The target is a co-chaperone DjlA N-terminal domain-containing protein from Spirosomataceae.

Target sequence: MLAFYQQLGKVFYGIAHVDGTVRFDEVEKLDTIVKNHWLPLEDTFDEFDTDSAYQIEIVFSWLNENDWDQSSILSDFKDYIKEHPKLFSKANRQLIYDTAEQIAESFHGMNKKEKSYLIELGHLLDD

Starting antibody Fv, with heavy (HC) and light (LC) chains each numbered sequentially: VH: QVQLQESGPGLVKPSETLSLTCTVSGYSDKVLVYYNWIRQPFGKGLEWMGYINVVGNTNFNPSLKNRVTISRDTSKNQFSLKLSSVTAADTAVYYCARIERPDIKVYWGQGTTVTVSS VL: DIQMTQSPSSLSASVGDRVTITCRASQDISNNLNWYQQKPGKAPKLLIYYADDLQSGVPSRFSGSGSGTDYTFTISSLQPEDIATYFCQQRKDGTMTFGGGTKLEIK

This is the structural model for those sequences.
Amino acid sequence: MLAFYQQLGKVFYGIAHVDGTVRFDEVEKLDTIVKNHWLPLEDTFDEFDTDSAYQIEIVFSWLNENDWDQSSILSDFKDYIKEHPKLFSKANRQLIYDTAEQIAESFHGMNKKEKSYLIELGHLLDD
Amino acid sequence: QVQLQESGPGLVKPSETLSLTCTVSGYSDKVLVYYNWIRQPFGKGLEWMGYINVVGNTNFNPSLKNRVTISRDTSKNQFSLKLSSVTAADTAVYYCARIERPDIKVYWGQGTTVTVSS
Amino acid sequence: DIQMTQSPSSLSASVGDRVTITCRASQDISNNLNWYQQKPGKAPKLLIYYADDLQSGVPSRFSGSGSGTDYTFTISSLQPEDIATYFCQQRKDGTMTFGGGTKLEIK
Repeated sequence: MLAFYQQLGKVFYGIAHVDGTVRFDEVEKLDTIVKNHWLPLEDTFDEFDTDSAYQIEIVFSWLNENDWDQSSILSDFKDYIKEHPKLFSKANRQLIYDTAEQIAESFHGMNKKEKSYLIELGHLLDD
Repeated sequence: QVQLQESGPGLVKPSETLSLTCTVSGYSDKVLVYYNWIRQPFGKGLEWMGYINVVGNTNFNPSLKNRVTISRDTSKNQFSLKLSSVTAADTAVYYCARIERPDIKVYWGQGTTVTVSS
Repeated sequence: DIQMTQSPSSLSASVGDRVTITCRASQDISNNLNWYQQKPGKAPKLLIYYADDLQSGVPSRFSGSGSGTDYTFTISSLQPEDIATYFCQQRKDGTMTFGGGTKLEIK
């Protein structure tokens, strides 16, 4: 489960960084979505009784602080889905897509790079 | 290819519940799919009533939320609309629609006319 | 509730004319705007999605533009078969709202 949430942190960083800059509105939107939608769905905690879904934000923040190149994120995610199909329930696939879409919509609307990323992500999740 | 067909009574009495079913065929097993009910009063515009997604989560038009229920029967490839406490203002053509994302594709039923009259 | 104000409500134009229809949303809809064509007695047909993406099989004379709250639908050269009512539709955050429609007629 920790690796699953870490992958989601990468995927959500990818949509936020697709045009080269992560905006405060996108970070704030992710924080809201994790608290409202990801934490309630998961009971898994690390050994310090911390909800593992916070790994989404931890990885996102680390990648953002290091200005990580997002170009391989979706290809790595494709491989992860193939290796762990039981983690990608229909409900999880829907929530992953909805989260990425809300991040894309959070700063002055969705541009063409964000549309292309979401189209690719959606195909991976329907695969 | 994807096909949708509405069924249900064409006449409903005031204060009763309108009940329609949409049968869906010819689809692939996609996750990012929304099953919608949309209505159109005669000579007027379109009104979205709500959707149900693949996992059963619903969302409704706030102006109708207290009266509308949408459900799925996956074993019959059907989704259904119930609209409670109908009045003459609910007389309309009712469409079901399947919307696929992110590559937007919209499949409509033919529409069914429902008249609310005593 | 996101409200869509569509104008004009009706429009007459000649074959070959450039036709423009506008929609204004009550709040930013982040390009989550579709355009539909509806002919009498038929279900609507999607023409444009995400504000400016043309659906497969739709003629190139149809186009969309805009951002934020203001969106425009254009027919570059009106054809006789384009007689219909046109609707915009927003889909931000899982809700859907249609504009009031524009009835397009040939002069």

All structures and binding outcomes here are computer predictions, not measurements.

## Candidate 1

Problem: HC Asp103 rests against target His123 and hydrogen-bonds to it. Does HC D103E favour or disfavour predicted binding?

Solution: It does neither, so the starting design remains the parent sequence. Glu103 keeps the hydrogen bond and reaches target Ile119, suggesting that either acid serves.

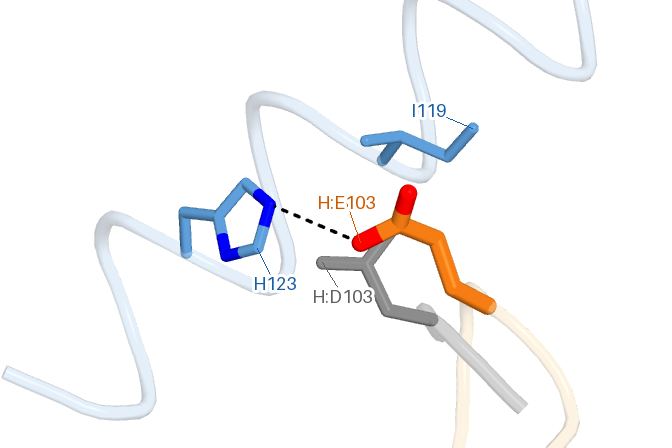
HC D103E beside target Ile119 and His123, with the old side chain gray, the new one orange and target residues blue. These views use one predicted model apiece and draw its polar contacts as dashes; the text counts only contacts that most of the models share.

## Candidate 2

Problem: LC Asn32 hydrogen-bonds to target Glu105, while LC Gly94 has no lasting contact. Is LC N32D/G94K predicted to at least match the parent sequence?

Solution: Yes, it surpasses it, and both mutations carry forward. Lys94 forms a salt bridge with target Asp98. That plausibly outweighs placing Asp32 near the like-charged target Glu101 and Glu105 and losing LC Arg91's bridge to Glu105, though neither mutation is tested alone.

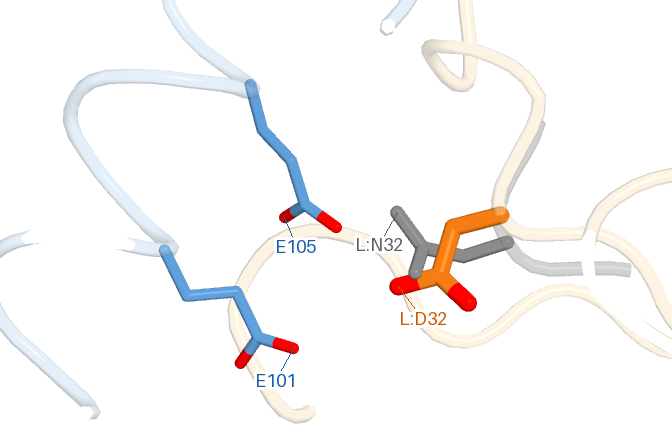
LC N32D beside target Glu101 and Glu105.

## Candidate 3

Problem: HC Arg101 forms a salt bridge with target Glu101, and HC Asp103 hydrogen-bonds to target His123. Does HC R101F/D103E bind less well in the model?

Solution: No, it is predicted to bind better and becomes the parent sequence. Phe101 lies against target Tyr97, Glu103 keeps the hydrogen bond, and HC Lys30 gains a salt bridge to target Asp126. Since D103E alone is neutral in the starting design, aromatic packing is the likelier cause.

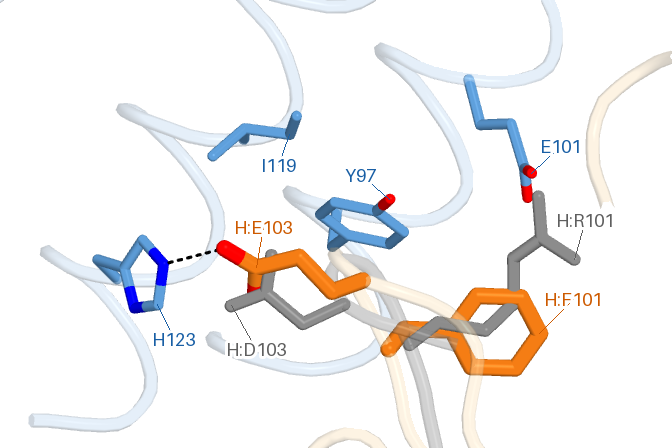
HC R101F/D103E with target Tyr97, Glu101, Ile119 and His123.

## Candidate 4

Problem: LC Ser30 touches target Glu105 and hydrogen-bonds to the backbones of that residue and Met110. Would LC S30G be a step backward?

Solution: No, it is a predicted step forward, and we keep it. Gly30 retains the main-chain bond to Met110, LC Asp93 gains a salt bridge to target Lys29, and LC Asp53 settles against target Lys115. Glycine may let the loop seat more comfortably.

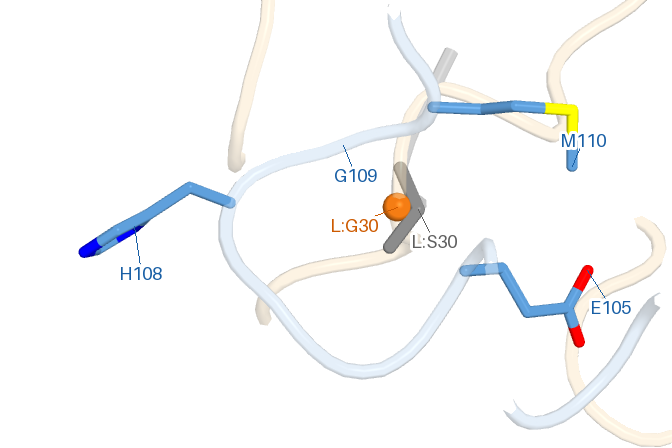
LC S30G with target Glu105, His108, Gly109 and Met110.

## Candidate 5

Problem: HC Lys105 makes no consistent contact with the target. Does HC K105R reduce affinity?

Solution: No, predicted affinity is about the same, and the parent sequence stays. Arginine keeps the charge and finds no partner either.

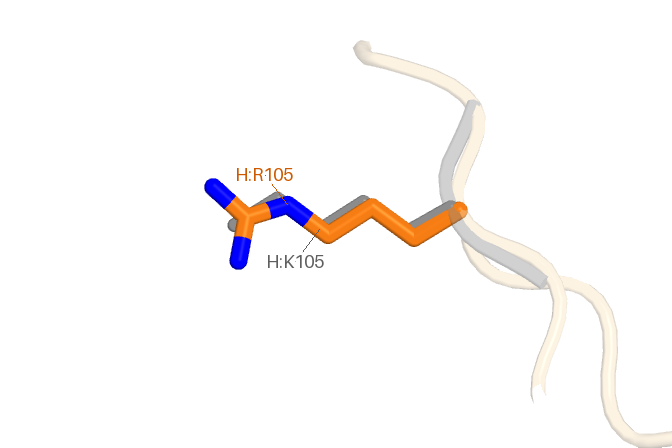
HC K105R, with no target residue close enough to draw.

## Candidate 6

Problem: Neither HC Ser28 nor LC Ile29 reliably touches the target. Does HC S28V/LC I29V favour or disfavour binding?

Solution: Neither, by prediction, and the pair is dropped. Neither valine engages the target. LC Asp28 gains a hydrogen bond to target His108 while HC Lys30 loses its salt bridge, changes that may cancel.

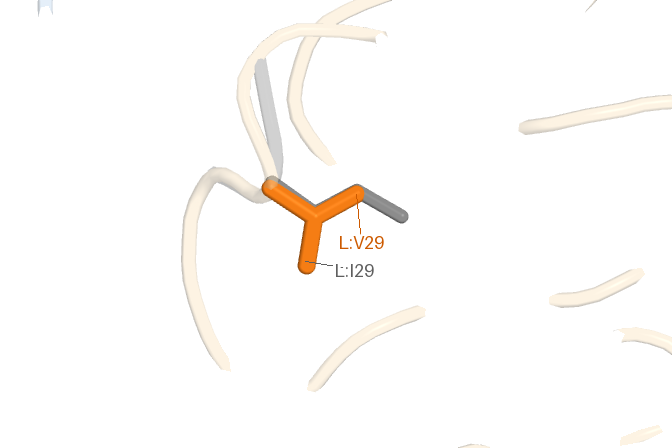
LC I29V, with no target residue near enough to show.

## Candidate 7

Problem: HC Asn57 has no stable partner on the target. We need a binder at least as good as the parent sequence, so does HC N57T clear that bar?

Solution: Yes, it matches it in the model, without replacing it. Thr57 also lacks a partner, which probably explains the tie.

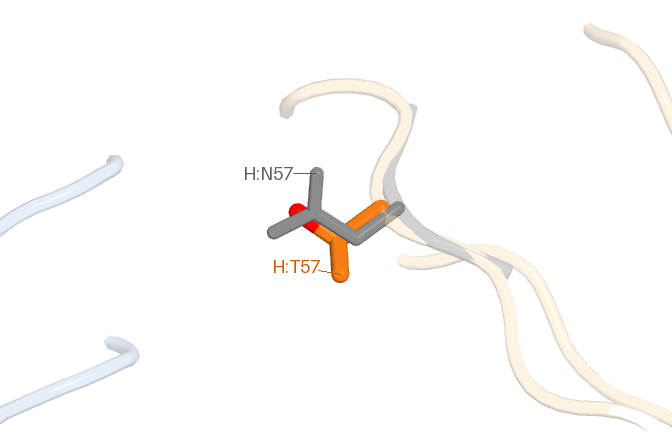
HC N57T, with no target residue within drawing range.

## Candidate 8

Problem: HC Tyr34 leans on target Gln94 and hydrogen-bonds to it and Asp98; LC Ala51 has no persistent contact. Does HC Y34L/LC A51T bind less well?

Solution: No, it is predicted to bind about as well, and the parent sequence stands. Neither new residue engages the target, although HC Glu103 now meets target Ile119. The tyrosine's hydrogen bonds appear dispensable here.

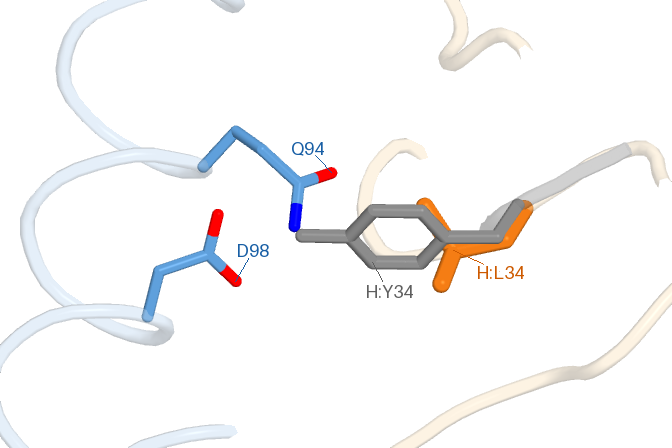
HC Y34L with target Gln94 and Asp98.

## Candidate 9

Problem: HC Val31 touches target Lys90 and makes a backbone hydrogen bond to Asp126. HC Pro102 nestles against target Tyr97, Ile119 and Gly122. Would HC V31S/P102Q be a step backward?

Solution: Yes, predicted binding worsens greatly, and both are discarded. Ser31 adds a hydrogen bond to Asp126, and Gln102 bonds to target Tyr97, Glu101 and Lys115. However, the binder shifts, and HC Lys30 and Glu103 lose their polar links. Compact, rigid proline probably suits this largely nonpolar patch better, though V31S may share the blame.

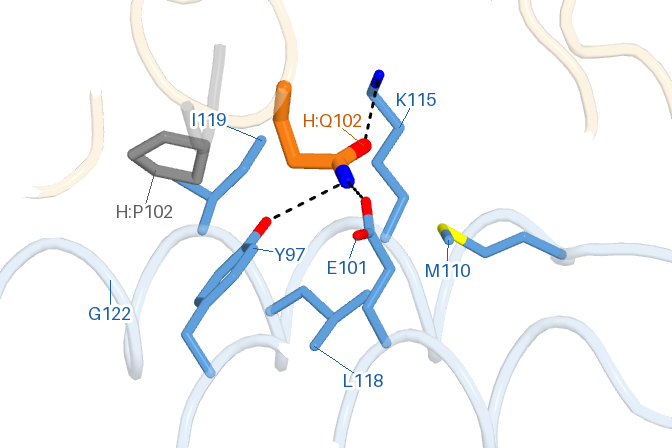
HC P102Q among target residues including Tyr97, Glu101, Lys115, Ile119 and Gly122.

## Candidate 10

Problem: HC Lys30 pairs with target Asp126, while LC Asp32 sits near target Glu101 and against Glu105. Does HC K30R/LC D32N reduce affinity?

Solution: Yes, computed affinity falls, so we keep the parent sequence. Arg30 preserves the salt bridge, Asn32 hydrogen-bonds to Glu105, and HC Asp29 pairs with target Lys90. These favourable-looking contacts do not explain the loss.

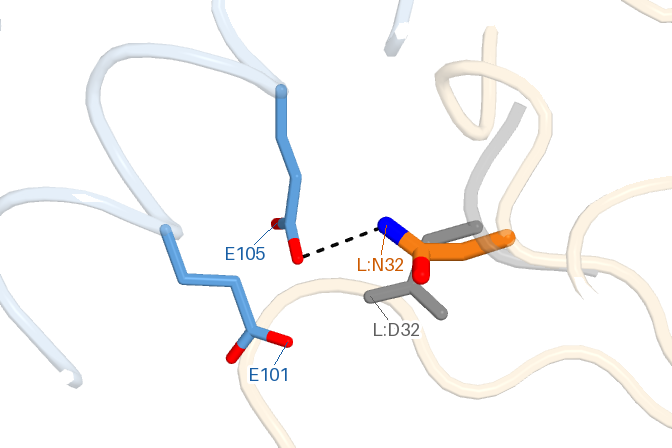
LC D32N beside target Glu101 and Glu105.

## Candidate 11

Problem: LC Ile29 lacks a regular target contact. Does LC I29V alone favour or disfavour binding?

Solution: The model says neither, and the parent sequence is unchanged. Val29 also stays off the target, so losing one carbon seems harmless.

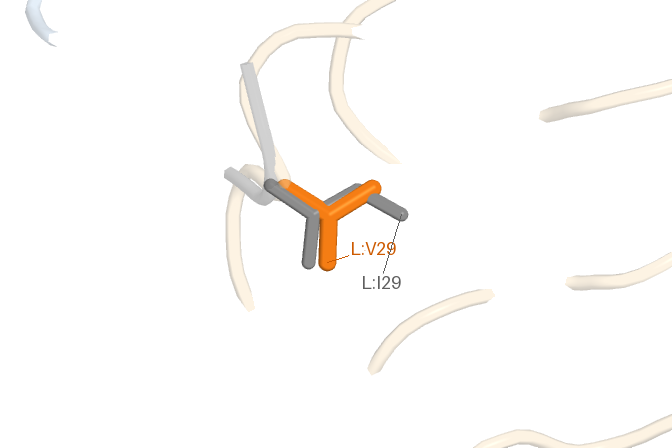
LC I29V, with no target residue close enough to appear.

## Candidate 12

Problem: LC Tyr50 lies against target Met110 and Lys115, with hydrogen bonds to Glu101 and, through the backbone, Lys115. LC Arg91 forms a salt bridge with that same glutamate. Does LC Y50V/R91N at least equal the parent sequence?

Solution: No, its predicted binding falls far short, and it is set aside. Val50 only touches Lys115, Asn91 disengages, and HC Leu32 loses its backbone bond to target Asp126. Removing these partners of Glu101 together is a likely cause, though their shares are unknown.

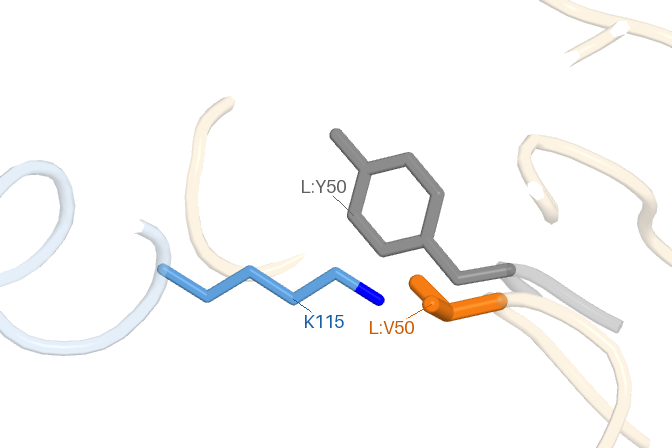
LC Y50V beside target Lys115, with the old binder overlaid on the new pose.

## Candidate 13

Problem: HC Tyr34 bonds to target Gln94 and Asp98, and LC Asp32 neighbours target Glu101 and Glu105. Does HC Y34Q/LC D32Y bind less well than the parent sequence?

Solution: Yes, less well by prediction, so neither is kept. Gln34 loses contact, while Tyr32 presses against both glutamates and target Met110, and LC Tyr50 loses its bond to Glu101. Because HC position 34 tolerates leucine, crowding by Tyr32 is the likelier, though unproven, explanation.

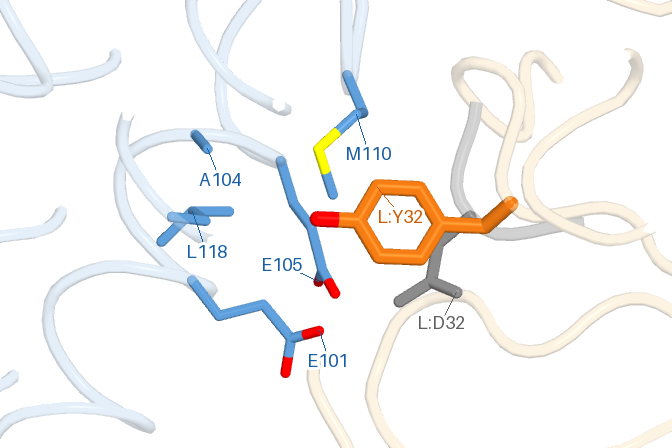
LC D32Y with target Glu101, Ala104, Glu105, Met110 and Leu118.

## Candidate 14

Problem: HC Phe101 rests on target Tyr97. LC Asp93 pairs with target Lys29 and makes a backbone hydrogen bond to the like-charged Glu105. Does HC F101R/LC D93F reduce affinity?

Solution: Yes, predicted affinity drops sharply, and the pair is rejected. Arg101 regains its bridge to target Glu101, but Phe93 only grazes Glu105, and LC Tyr50 loses its bond to Glu101. Giving up both the aromatic packing and the Lys29 bridge probably costs more than arginine returns.

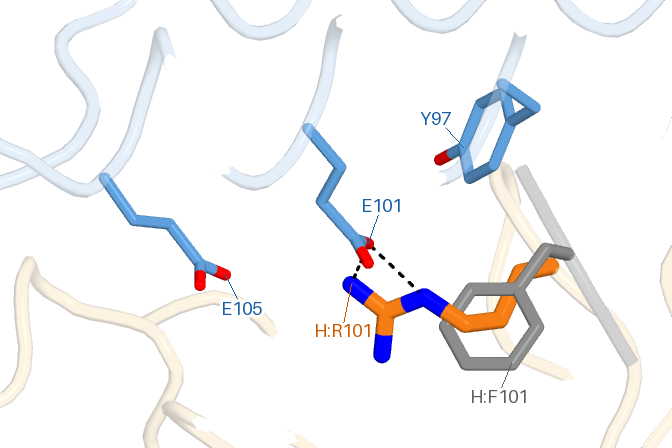
HC F101R with target Tyr97, Glu101 and Glu105.

## What the target wants

The best design is candidate 4, carrying HC R101F/D103E and LC S30G/N32D/G94K. It is predicted to bind far better than the start, with a confidently modelled interface.

Final sequence: VH: QVQLQESGPGLVKPSETLSLTCTVSGYSDKVLVYYNWIRQPFGKGLEWMGYINVVGNTNFNPSLKNRVTISRDTSKNQFSLKLSSVTAADTAVYYCARIEFPEIKVYWGQGTTVTVSS VL: DIQMTQSPSSLSASVGDRVTITCRASQDIGNDLNWYQQKPGKAPKLLIYYADDLQSGVPSRFSGSGSGTDYTFTISSLQPEDIATYFCQQRKDKTMTFGGGTKLEIK

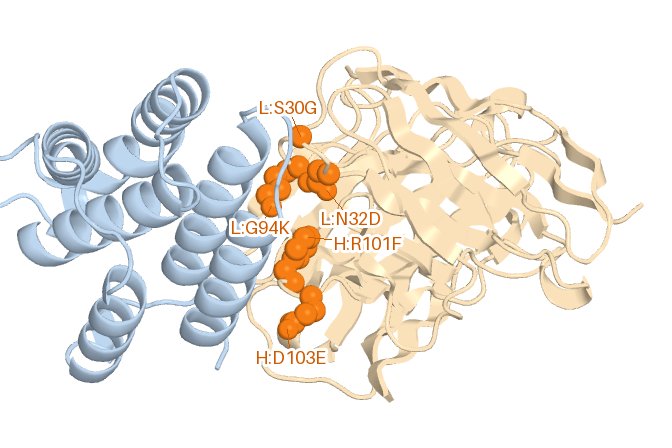
The final complex, with the target pale blue, the binder pale orange and mutated side chains as orange spheres.

On the heavy chain, the predictions favour nonpolar packing around target Tyr97, Ile119 and Gly122, supplied by an aromatic ring at HC 101 and proline at HC 102. Either acid at HC 103 can hydrogen-bond to target His123.

On the light chain, they favour Tyr50, Arg91 and Lys94 as hydrogen-bond donors and positive charges facing target Asp98 and Glu101. Acids at LC 52 and 53 meet target Lys115, and one at LC 93 meets target Lys29. Glycine is preferred to serine at LC 30, and designs with LC Asp32 fare better despite its acidic neighbours.

The predictions argue against glutamine at HC 102, bulk at LC 32 or 93, and shortening LC 50 and 91 together, although each warning comes from paired mutations. Conservative changes away from the interface offer little, and extra hydrogen bonds do not by themselves mean better predicted binding.